Tuning a minibinder against a TfoX/Sxy family protein

The target was a TfoX/Sxy family protein from Caulobacteraceae, possibly a single domain of it, with this sequence: MAVSEDFLTSVQELLAFVPELRARRMFGGASLYSGDVIFALLVDDVLYLKSDEKNAPEFEAAGLEPFIFVNKAGDEAPMPYRRAPDSVWDDEEEARRWAALGLDAALRARAKKSR

Its site spanned strands, loops and part of a helix, mixing hydrophobic side chains with charged ones. The binder was a 67-residue, three-helix protein that started as: DIYSEKNRKMRRKFLKEAIKEVKKEIKEKGLGLDDPEVRKKIRELMDFAEILNLDNDISIETVLAAV

This is the structural model for those sequences.
């Protein structure tokens, strides 16, 4: 589905501390970048942060579920992105910590690309 | 499991489906690779590939050049 303009604006304000934060609408949602590195997704007014095997325990301990992509035929798979906890909206320190988890995973993925 | 090879295979399928749809649209509209609309679609596919952790696996420009 799509992401509302109000939600997109709210997330960009929430994460304004991220260096070179940019947003791009795509495929019925939006992606967030730090510079040229994608670290988050906005889908159906939910913020998802990039996850990998290293940061998954943090998300799992908090009960944060993965984004499930569904194609036109109804095929679905969980993606390497997980919901940000609601606490990020009430606590700037939580927002910084959780965004850093997503950014670190994105940077690890970028490092694998150079291998 | 998100990190399993089965899941990565499904993500490859999703990317290939997206590429196929873009190739079909480009062909139906008779657009060249220099067309601004085509360049926008290529960017969106490259972003999608990165979201899927597949940006090293498929050269989107090479696949689209076969149109």
């Amino acid at each position: 589905m799509a992401v509302s303009e109000d939600f997109l604006t709210s997330v960009q304000e929430l994460l304004a501390f991220v260096p070179e934060l940019r947003a791009r609408r795509m495929f019925g949602g939006a992606s967030l970048y730090s510079g040229d590195v994608i670290f988050a997704l906005l889908v159906d007014d939910v913020l998802y942060l990039k996850s990998d095997e290293k940061n998954a325990p943090e998300f799992e301990a908090a009960g944060l579920e993965p984004f499930i992509f569904v194609n036109k035929a109804g095929d679905e798979a969980p993606m390497p992105y997980r919901r940000a906890p609601d606490s990020v909206w009430d606590d700037e320190e939580e927002a910084r910590r959780w965004a850093a988890l997503g950014l670190d995973a994105a940077l690890r993925a970028r490092a694998k690309k150079s291998r | 499991d998100i990190y399993s090879e089965k899941n990565r295979k499904m993500r490859r399928k999703f990317l290939k489906e997206a590429i196929k749809e873009v190739k079909k649209e480009i062909k139906e509209k008779g657009l060249g690779l220099d067309d601004p609309e085509v360049r926008k679609k290529i960017r969106e596919l490259m972003d999608f590939a990165e979201i899927l952790n597949l940006d090293n696996d498929i050269s989107i420009e090479t696949v689209l050049a076969a149109v």

All structures and binding effects described here were computed, not measured. Each design was made from, and compared with, the best design so far, and its mutations were carried forward only where stated.

The first design was R11Y+F48S. Binder Arg11, in helix 1, lay against target Met79, and binder Phe48, in helix 2, against target Phe27 and Phe69. When the pair was modeled, the complex was destabilized. The new tyrosine stretched along target Ala77 to Pro80, but the serine only grazed target Met26. Losing the aromatic packing probably outweighed anything the tyrosine added.

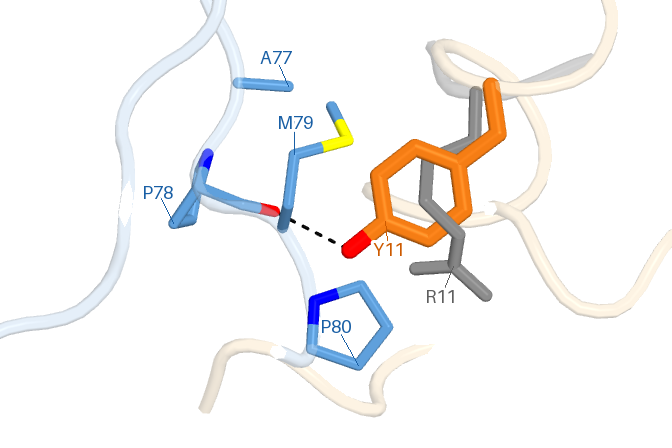
R11Y beside target Ala77, Pro78, Met79 and Pro80, with the old side chain gray, the new one orange and target residues blue. In every panel, a dashed line is a polar contact in that particular model; the description keeps to bonds found in a majority of the models.

In M10Y+I51S, binder Met10 had rested on target Ala77, and binder Ile51 among target Met26, Ile38, Leu41 and Tyr81. The variant showed reduced predicted binding. It could not be placed reliably on the target, though a small polar serine would plausibly fill that hydrophobic pocket poorly.

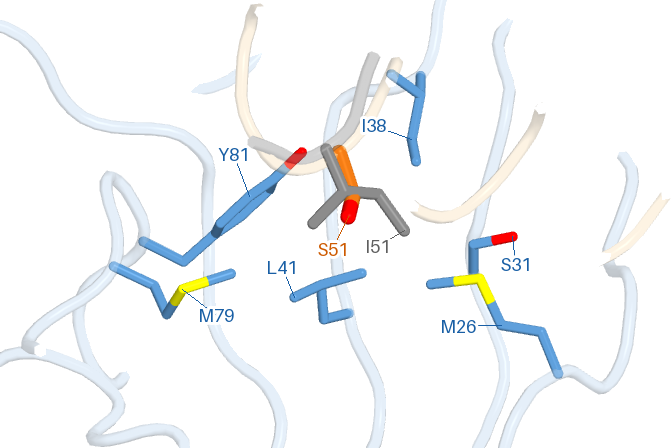
I51S with target Met26, Ile38, Leu41 and Tyr81.

Next came I2E+R43K+E50D. Binder Ile2 had touched target Pro66, Pro78 and Pro80, binder Arg43 had leaned on the like-charged target Arg24, and binder Glu50 had formed a salt bridge with target Arg110. The binder was predicted to bind about as before. The new glutamate paired with target Arg82, while the shorter aspartate lost the Arg110 bridge, so gain and loss may have canceled.

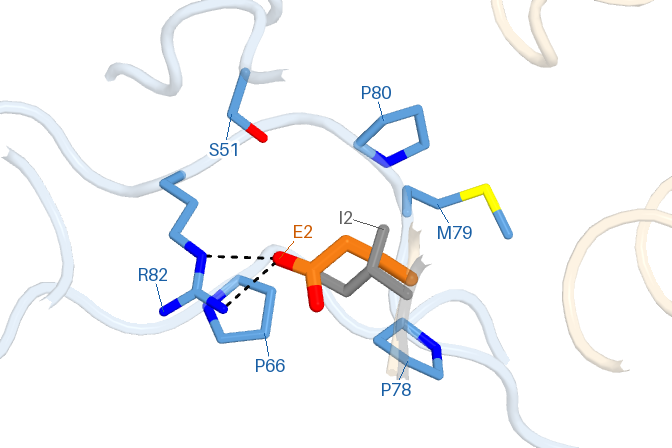
I2E with target Pro66, Pro78, Pro80 and Arg82.

R11Q+F48M changed the binder arginine on target Met79 and the binder phenylalanine on target Phe27 and Phe69. This sequence was computed to bind more loosely. Its placement was uncertain, but flexible methionine may be a poor substitute for a flat ring among aromatic neighbors.

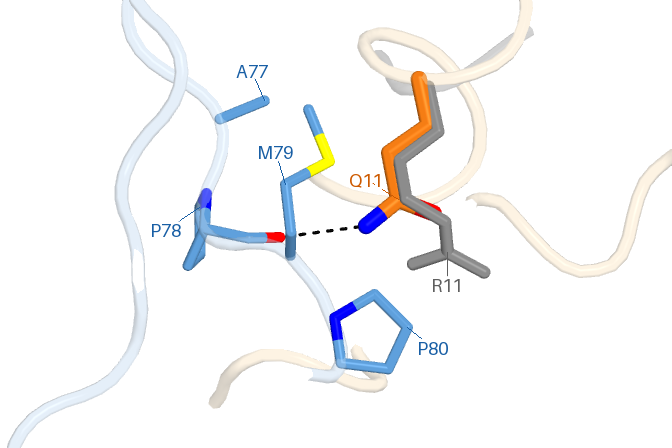
R11Q with target Ala77, Pro78, Met79 and Pro80.

N7K+F48A replaced that same ring along with binder Asn7, which had hydrogen-bonded to the backbone of target Pro78. Against the best design so far, the prediction was worse. No dependable contacts emerged. Three designs lacking binder Phe48 had now fallen behind, implicating the ring, although each carried a second mutation.

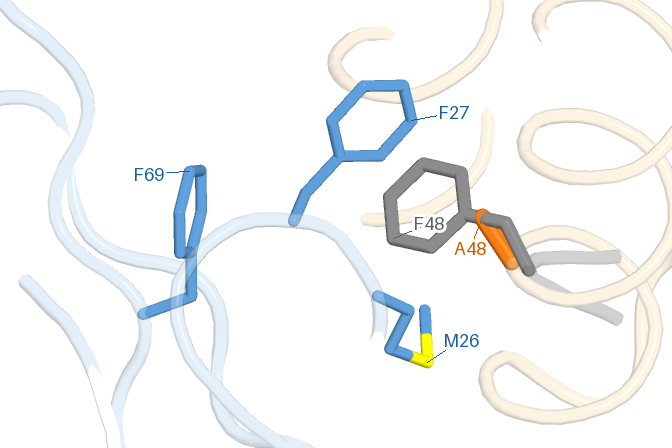
F48A with target Met26, Phe27 and Phe69.

In E21D+R43K+M46E, binder Glu21 had brushed target Lys72, binder Arg43 had pressed on target Arg24, and binder Met46 had no lasting partner. This binder was predicted to bind more tightly, and it became the best design so far. The lysine stayed near Arg24 without pressing on it, neither new acid made steady contact, and binder Tyr3 gained a hydrogen bond to the backbone of target Ser51. Eased repulsion is possible, but R43K had also appeared in a neutral design, so the cause remained unclear.

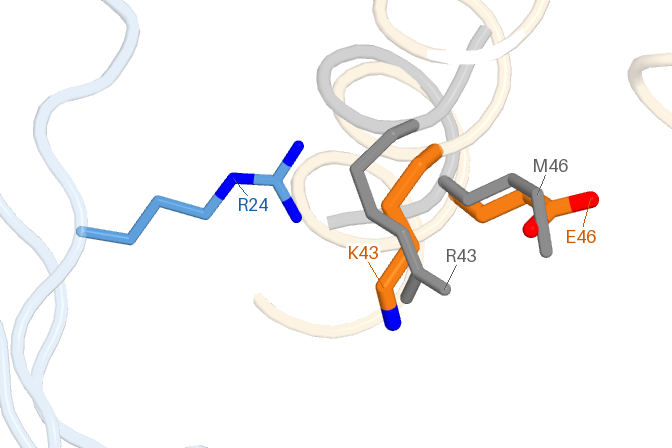
R43K and M46E with target Arg24.

L45A+D55L altered binder Leu45, which skimmed target Phe27, and binder Asp55, a loop residue salt-bridged to target Lys113. When it was modeled, the complex was greatly destabilized. No trustworthy arrangement was found. Leucine cannot keep a charge pair, and alanine may have weakened the binder's own core.

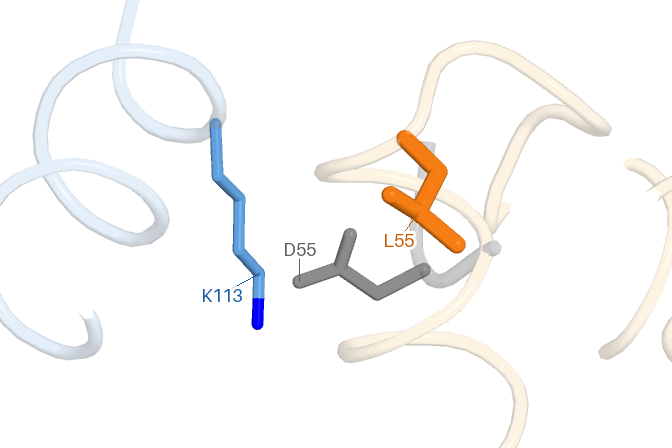
D55L with target Lys113, the variant overlaid on the earlier design's pose.

In E17D+E50H+D55N, binder Glu17 had hydrogen-bonded to target Asn71, while binder Glu50 and Asp55 had paired with target Arg110 and Lys113. The variant showed sharply reduced predicted binding. Its contacts were unresolved, but removing two negative charges opposite a positive stretch of target helix is a reasonable explanation.

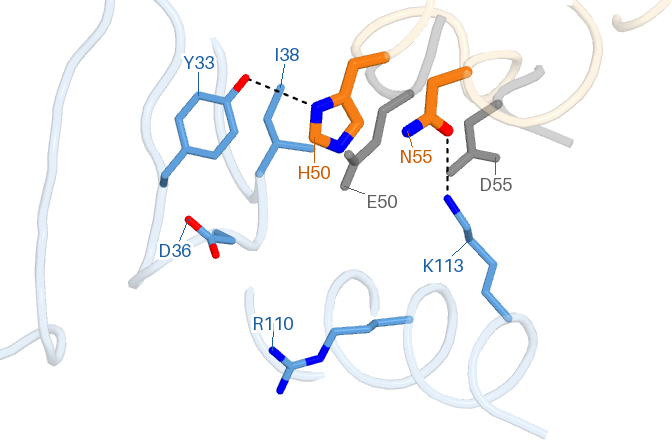
E50H and D55N with target Ile38, Arg110 and Lys113.

F14H+E17Y changed helix 1, where binder Phe14 lay across target Phe69, Asn71 and Asp75 to Ala77, and binder Glu17 bonded to Asn71. The binder was now expected to bind less readily. Histidine kept most of the ring's neighbors, but tyrosine found no steady partner, and binder Lys13 lost its salt bridge to target Asp75. The more polar ring or the missing bonds could be responsible.

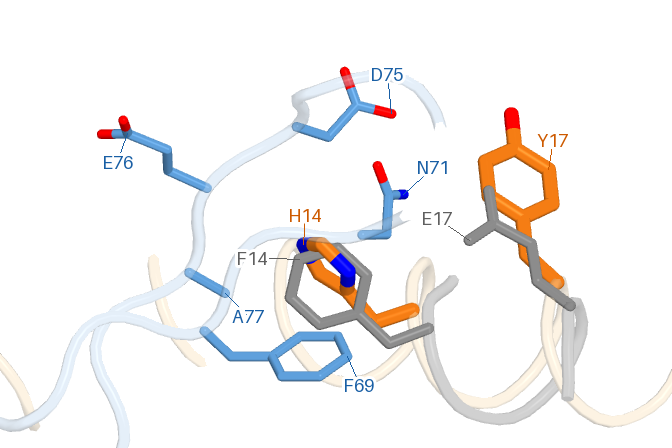
F14H and E17Y with target Phe69, Asn71, Asp75 and Ala77.

In N7V+E44D, binder Asn7 had been resting on target Pro78, and binder Glu44 on target Phe27. This sequence bound more tightly in the prediction and became the best design so far. Both contacts survived, the aspartate added a salt bridge to target Arg24, and binder Arg11 gained a hydrogen bond to the Pro78 backbone. Valine plausibly suited the nonpolar proline ring, and the shorter acid may have placed its charge better, though neither was tested alone.

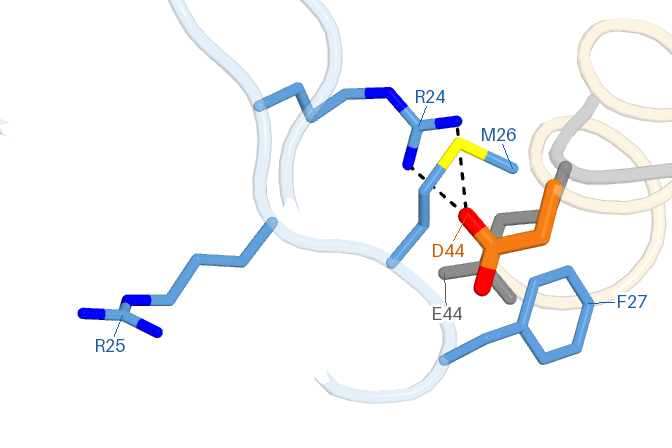
E44D with target Arg24, Arg25, Met26 and Phe27.

D1S+L52A changed binder Asp1, which had no regular target contact, and binder Leu52, which sat on target Met79. The computed comparison came out better, making this the best design so far. The serine stayed free and the alanine only brushed target Met79 and Pro80, but binder Tyr3 traded backbone hydrogen bonds for a bond to target Ser51 and packing against Ser51 and Ala56. A smaller side chain may have let the binder settle differently.

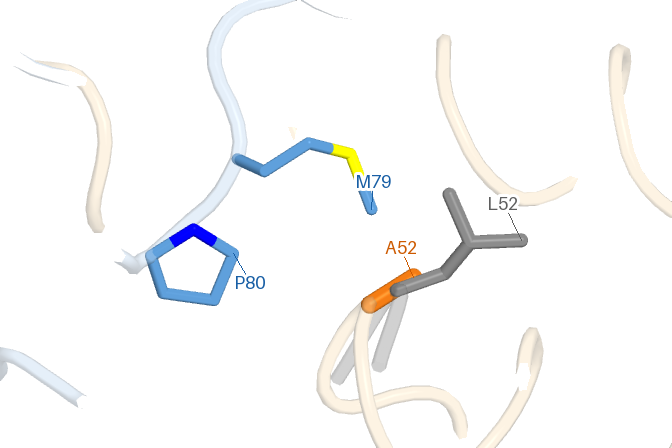
L52A with target Met79 and Pro80.

V22A+T62E involved binder Val22 in helix 1 and Thr62 in helix 3, neither in steady contact with the target. When it was modeled, the complex was essentially unaffected. The replacements also stayed off the interface, which probably explains the tolerance.

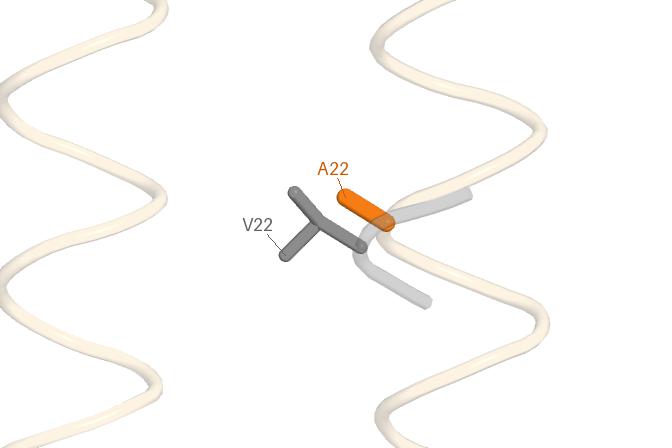
V22A, with no target residue near enough to draw.

K20E+V22A+R39Q changed binder Lys20, Val22 and Arg39, all without persistent target partners. The variant showed roughly unchanged predicted binding. The new residues found no partners either, suggesting that extra negative charge did little at these positions.

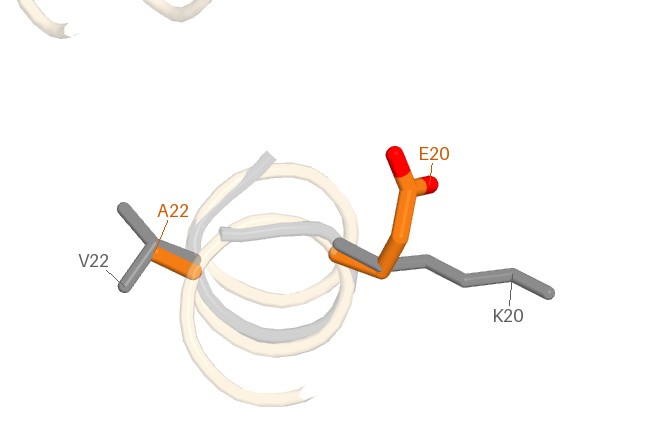
K20E and V22A, with no target residue near enough to draw.

In I2M+R8I, binder Ile2 had touched target Pro66 and Pro78, while binder Arg8 had no stable contact. The binder was predicted to bind much as before. Methionine covered the same prolines, apparently an adequate substitute. Binder Lys13 regained its bridge to target Asp75 while binder Tyr3 lost some contacts, perhaps an even trade.

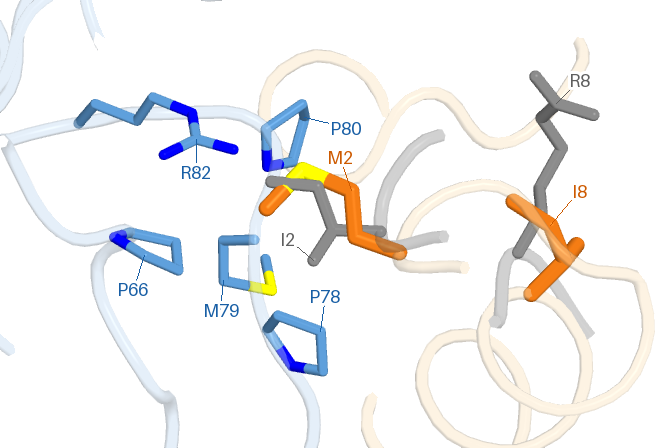
I2M and R8I with target Pro66, Pro78, Pro80 and Arg82.

In Y3F+V7F+N53D, binder Tyr3 had hydrogen-bonded to target Ser51 and Arg82, binder Val7 had touched target Pro78, and binder Asn53 had bonded to target Lys50. This sequence was computed to bind more loosely. Both phenylalanines kept the earlier packing and the aspartate formed a salt bridge with Lys50, but the tyrosine's hydrogen bonds vanished, as did helix 1's links to target Asn71 and Lys72. Those losses seemingly outweighed the new charge pairing.

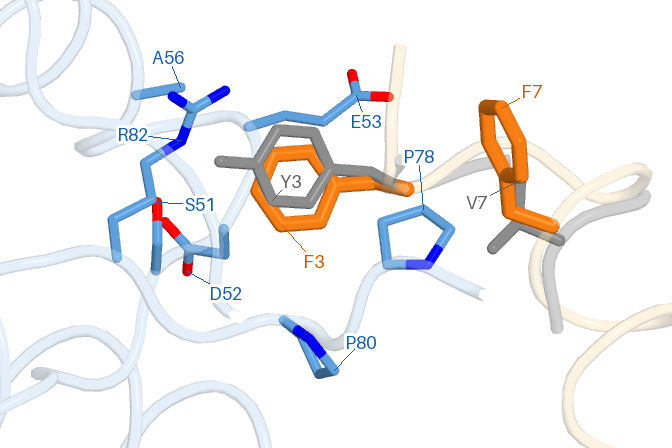
Y3F and V7F with target Ser51, Glu53, Pro78 and Arg82.

In R11P+F48Y+E50F, binder Arg11 had engaged target Pro78 to Pro80, binder Phe48 had met target Phe27, Phe69 and Met79, and binder Glu50 had bridged to target Arg110. Against the best design so far, the prediction was far worse. Tyrosine preserved the ring's packing, but proline lost the backbone hydrogen bond to Pro78, and the new phenylalanine gave up the salt bridge while adding contact with target Val37 and Ala109. Proline may also have distorted helix 1.

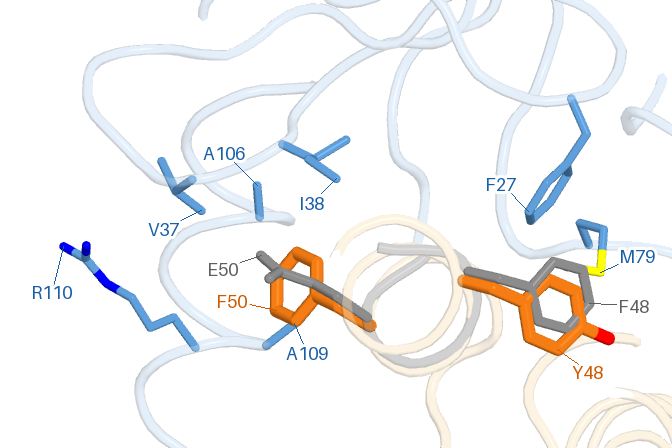
E50F and F48Y with target Phe27, Val37, Ile38, Met79 and Arg110.

In Y3M+D21Y+N53W, binder Tyr3 had bonded to target Ser51 and Arg82, binder Asp21 had by then paired with target Lys72, and binder Asn53 had bonded to target Lys50. When this set was modeled, the complex was strongly destabilized. Methionine and the new tyrosine made no lasting contact, and tryptophan lay against target Ala109 instead. Losing polar anchors at several places together probably accounted for the drop.

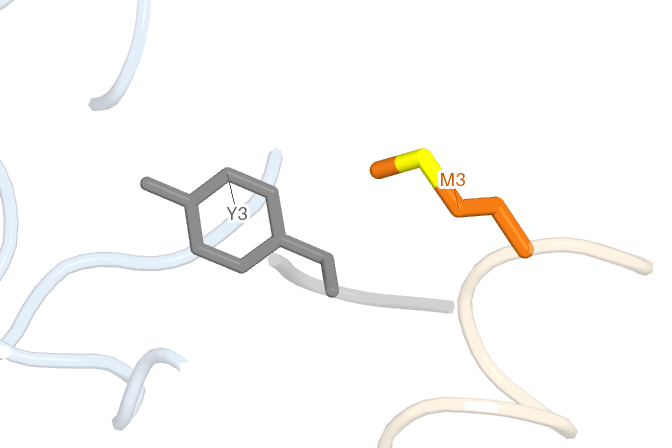
Y3M, with the old binder overlaid on the new pose and no target residue near enough to draw.

The best design overall was the one produced by D1S+L52A, which carried D1S+N7V+E21D+R43K+E44D+M46E+L52A in all. It was predicted to bind far better than the start, with a confidently modeled interface. Its sequence was: SIYSEKVRKMRRKFLKEAIKDVKKEIKEKGLGLDDPEVRKKIKDLEDFAEIANLDNDISIETVLAAV

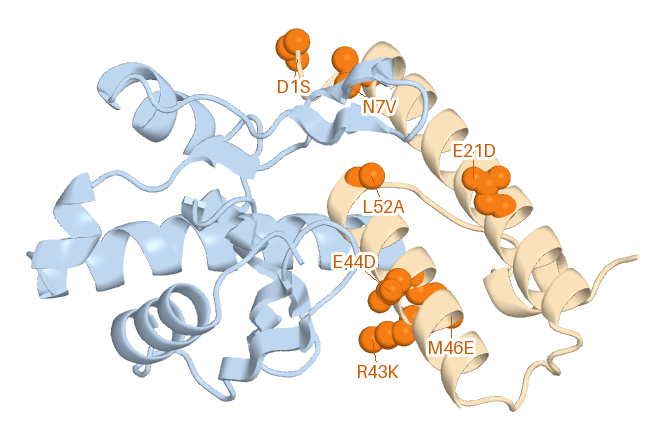
The final complex, with the target pale blue, the binder pale orange and side chains that differ from the start as orange spheres.

Because mutations always came in groups, the preferences of single positions are inferences. The predictions favored a hydrophobic center: an aromatic ring at binder position 48 against target Phe27, Phe69 and Met79, binder Ile51 in the pocket of target Met26, Ile38, Leu41 and Tyr81, and binder Phe14 beside target Phe69. Compact side chains, binder Val7 and Ala52, suited the stretch around target Pro78 and Met79.

Around that center, the predictions favored acids facing the target's positive charges: binder Asp44 and Asp47 at target Arg24, binder Glu50 at target Arg110, and binder Asp21 at target Lys72. Binder Asp55 also seemed worth keeping, although its bridge to target Lys113 was absent from the final model. Hydrogen bonds completed the interface, from binder Tyr3 to target Ser51 and Arg82, and from binder Arg11, Glu17 and Asn53 to the target's Pro78 backbone, Asn71 and Lys50, respectively. The predictions disfavored designs that removed the ring at position 48, made the hydrophobic anchors polar, swapped polar anchors for bulky uncharged residues, or put proline in helix 1.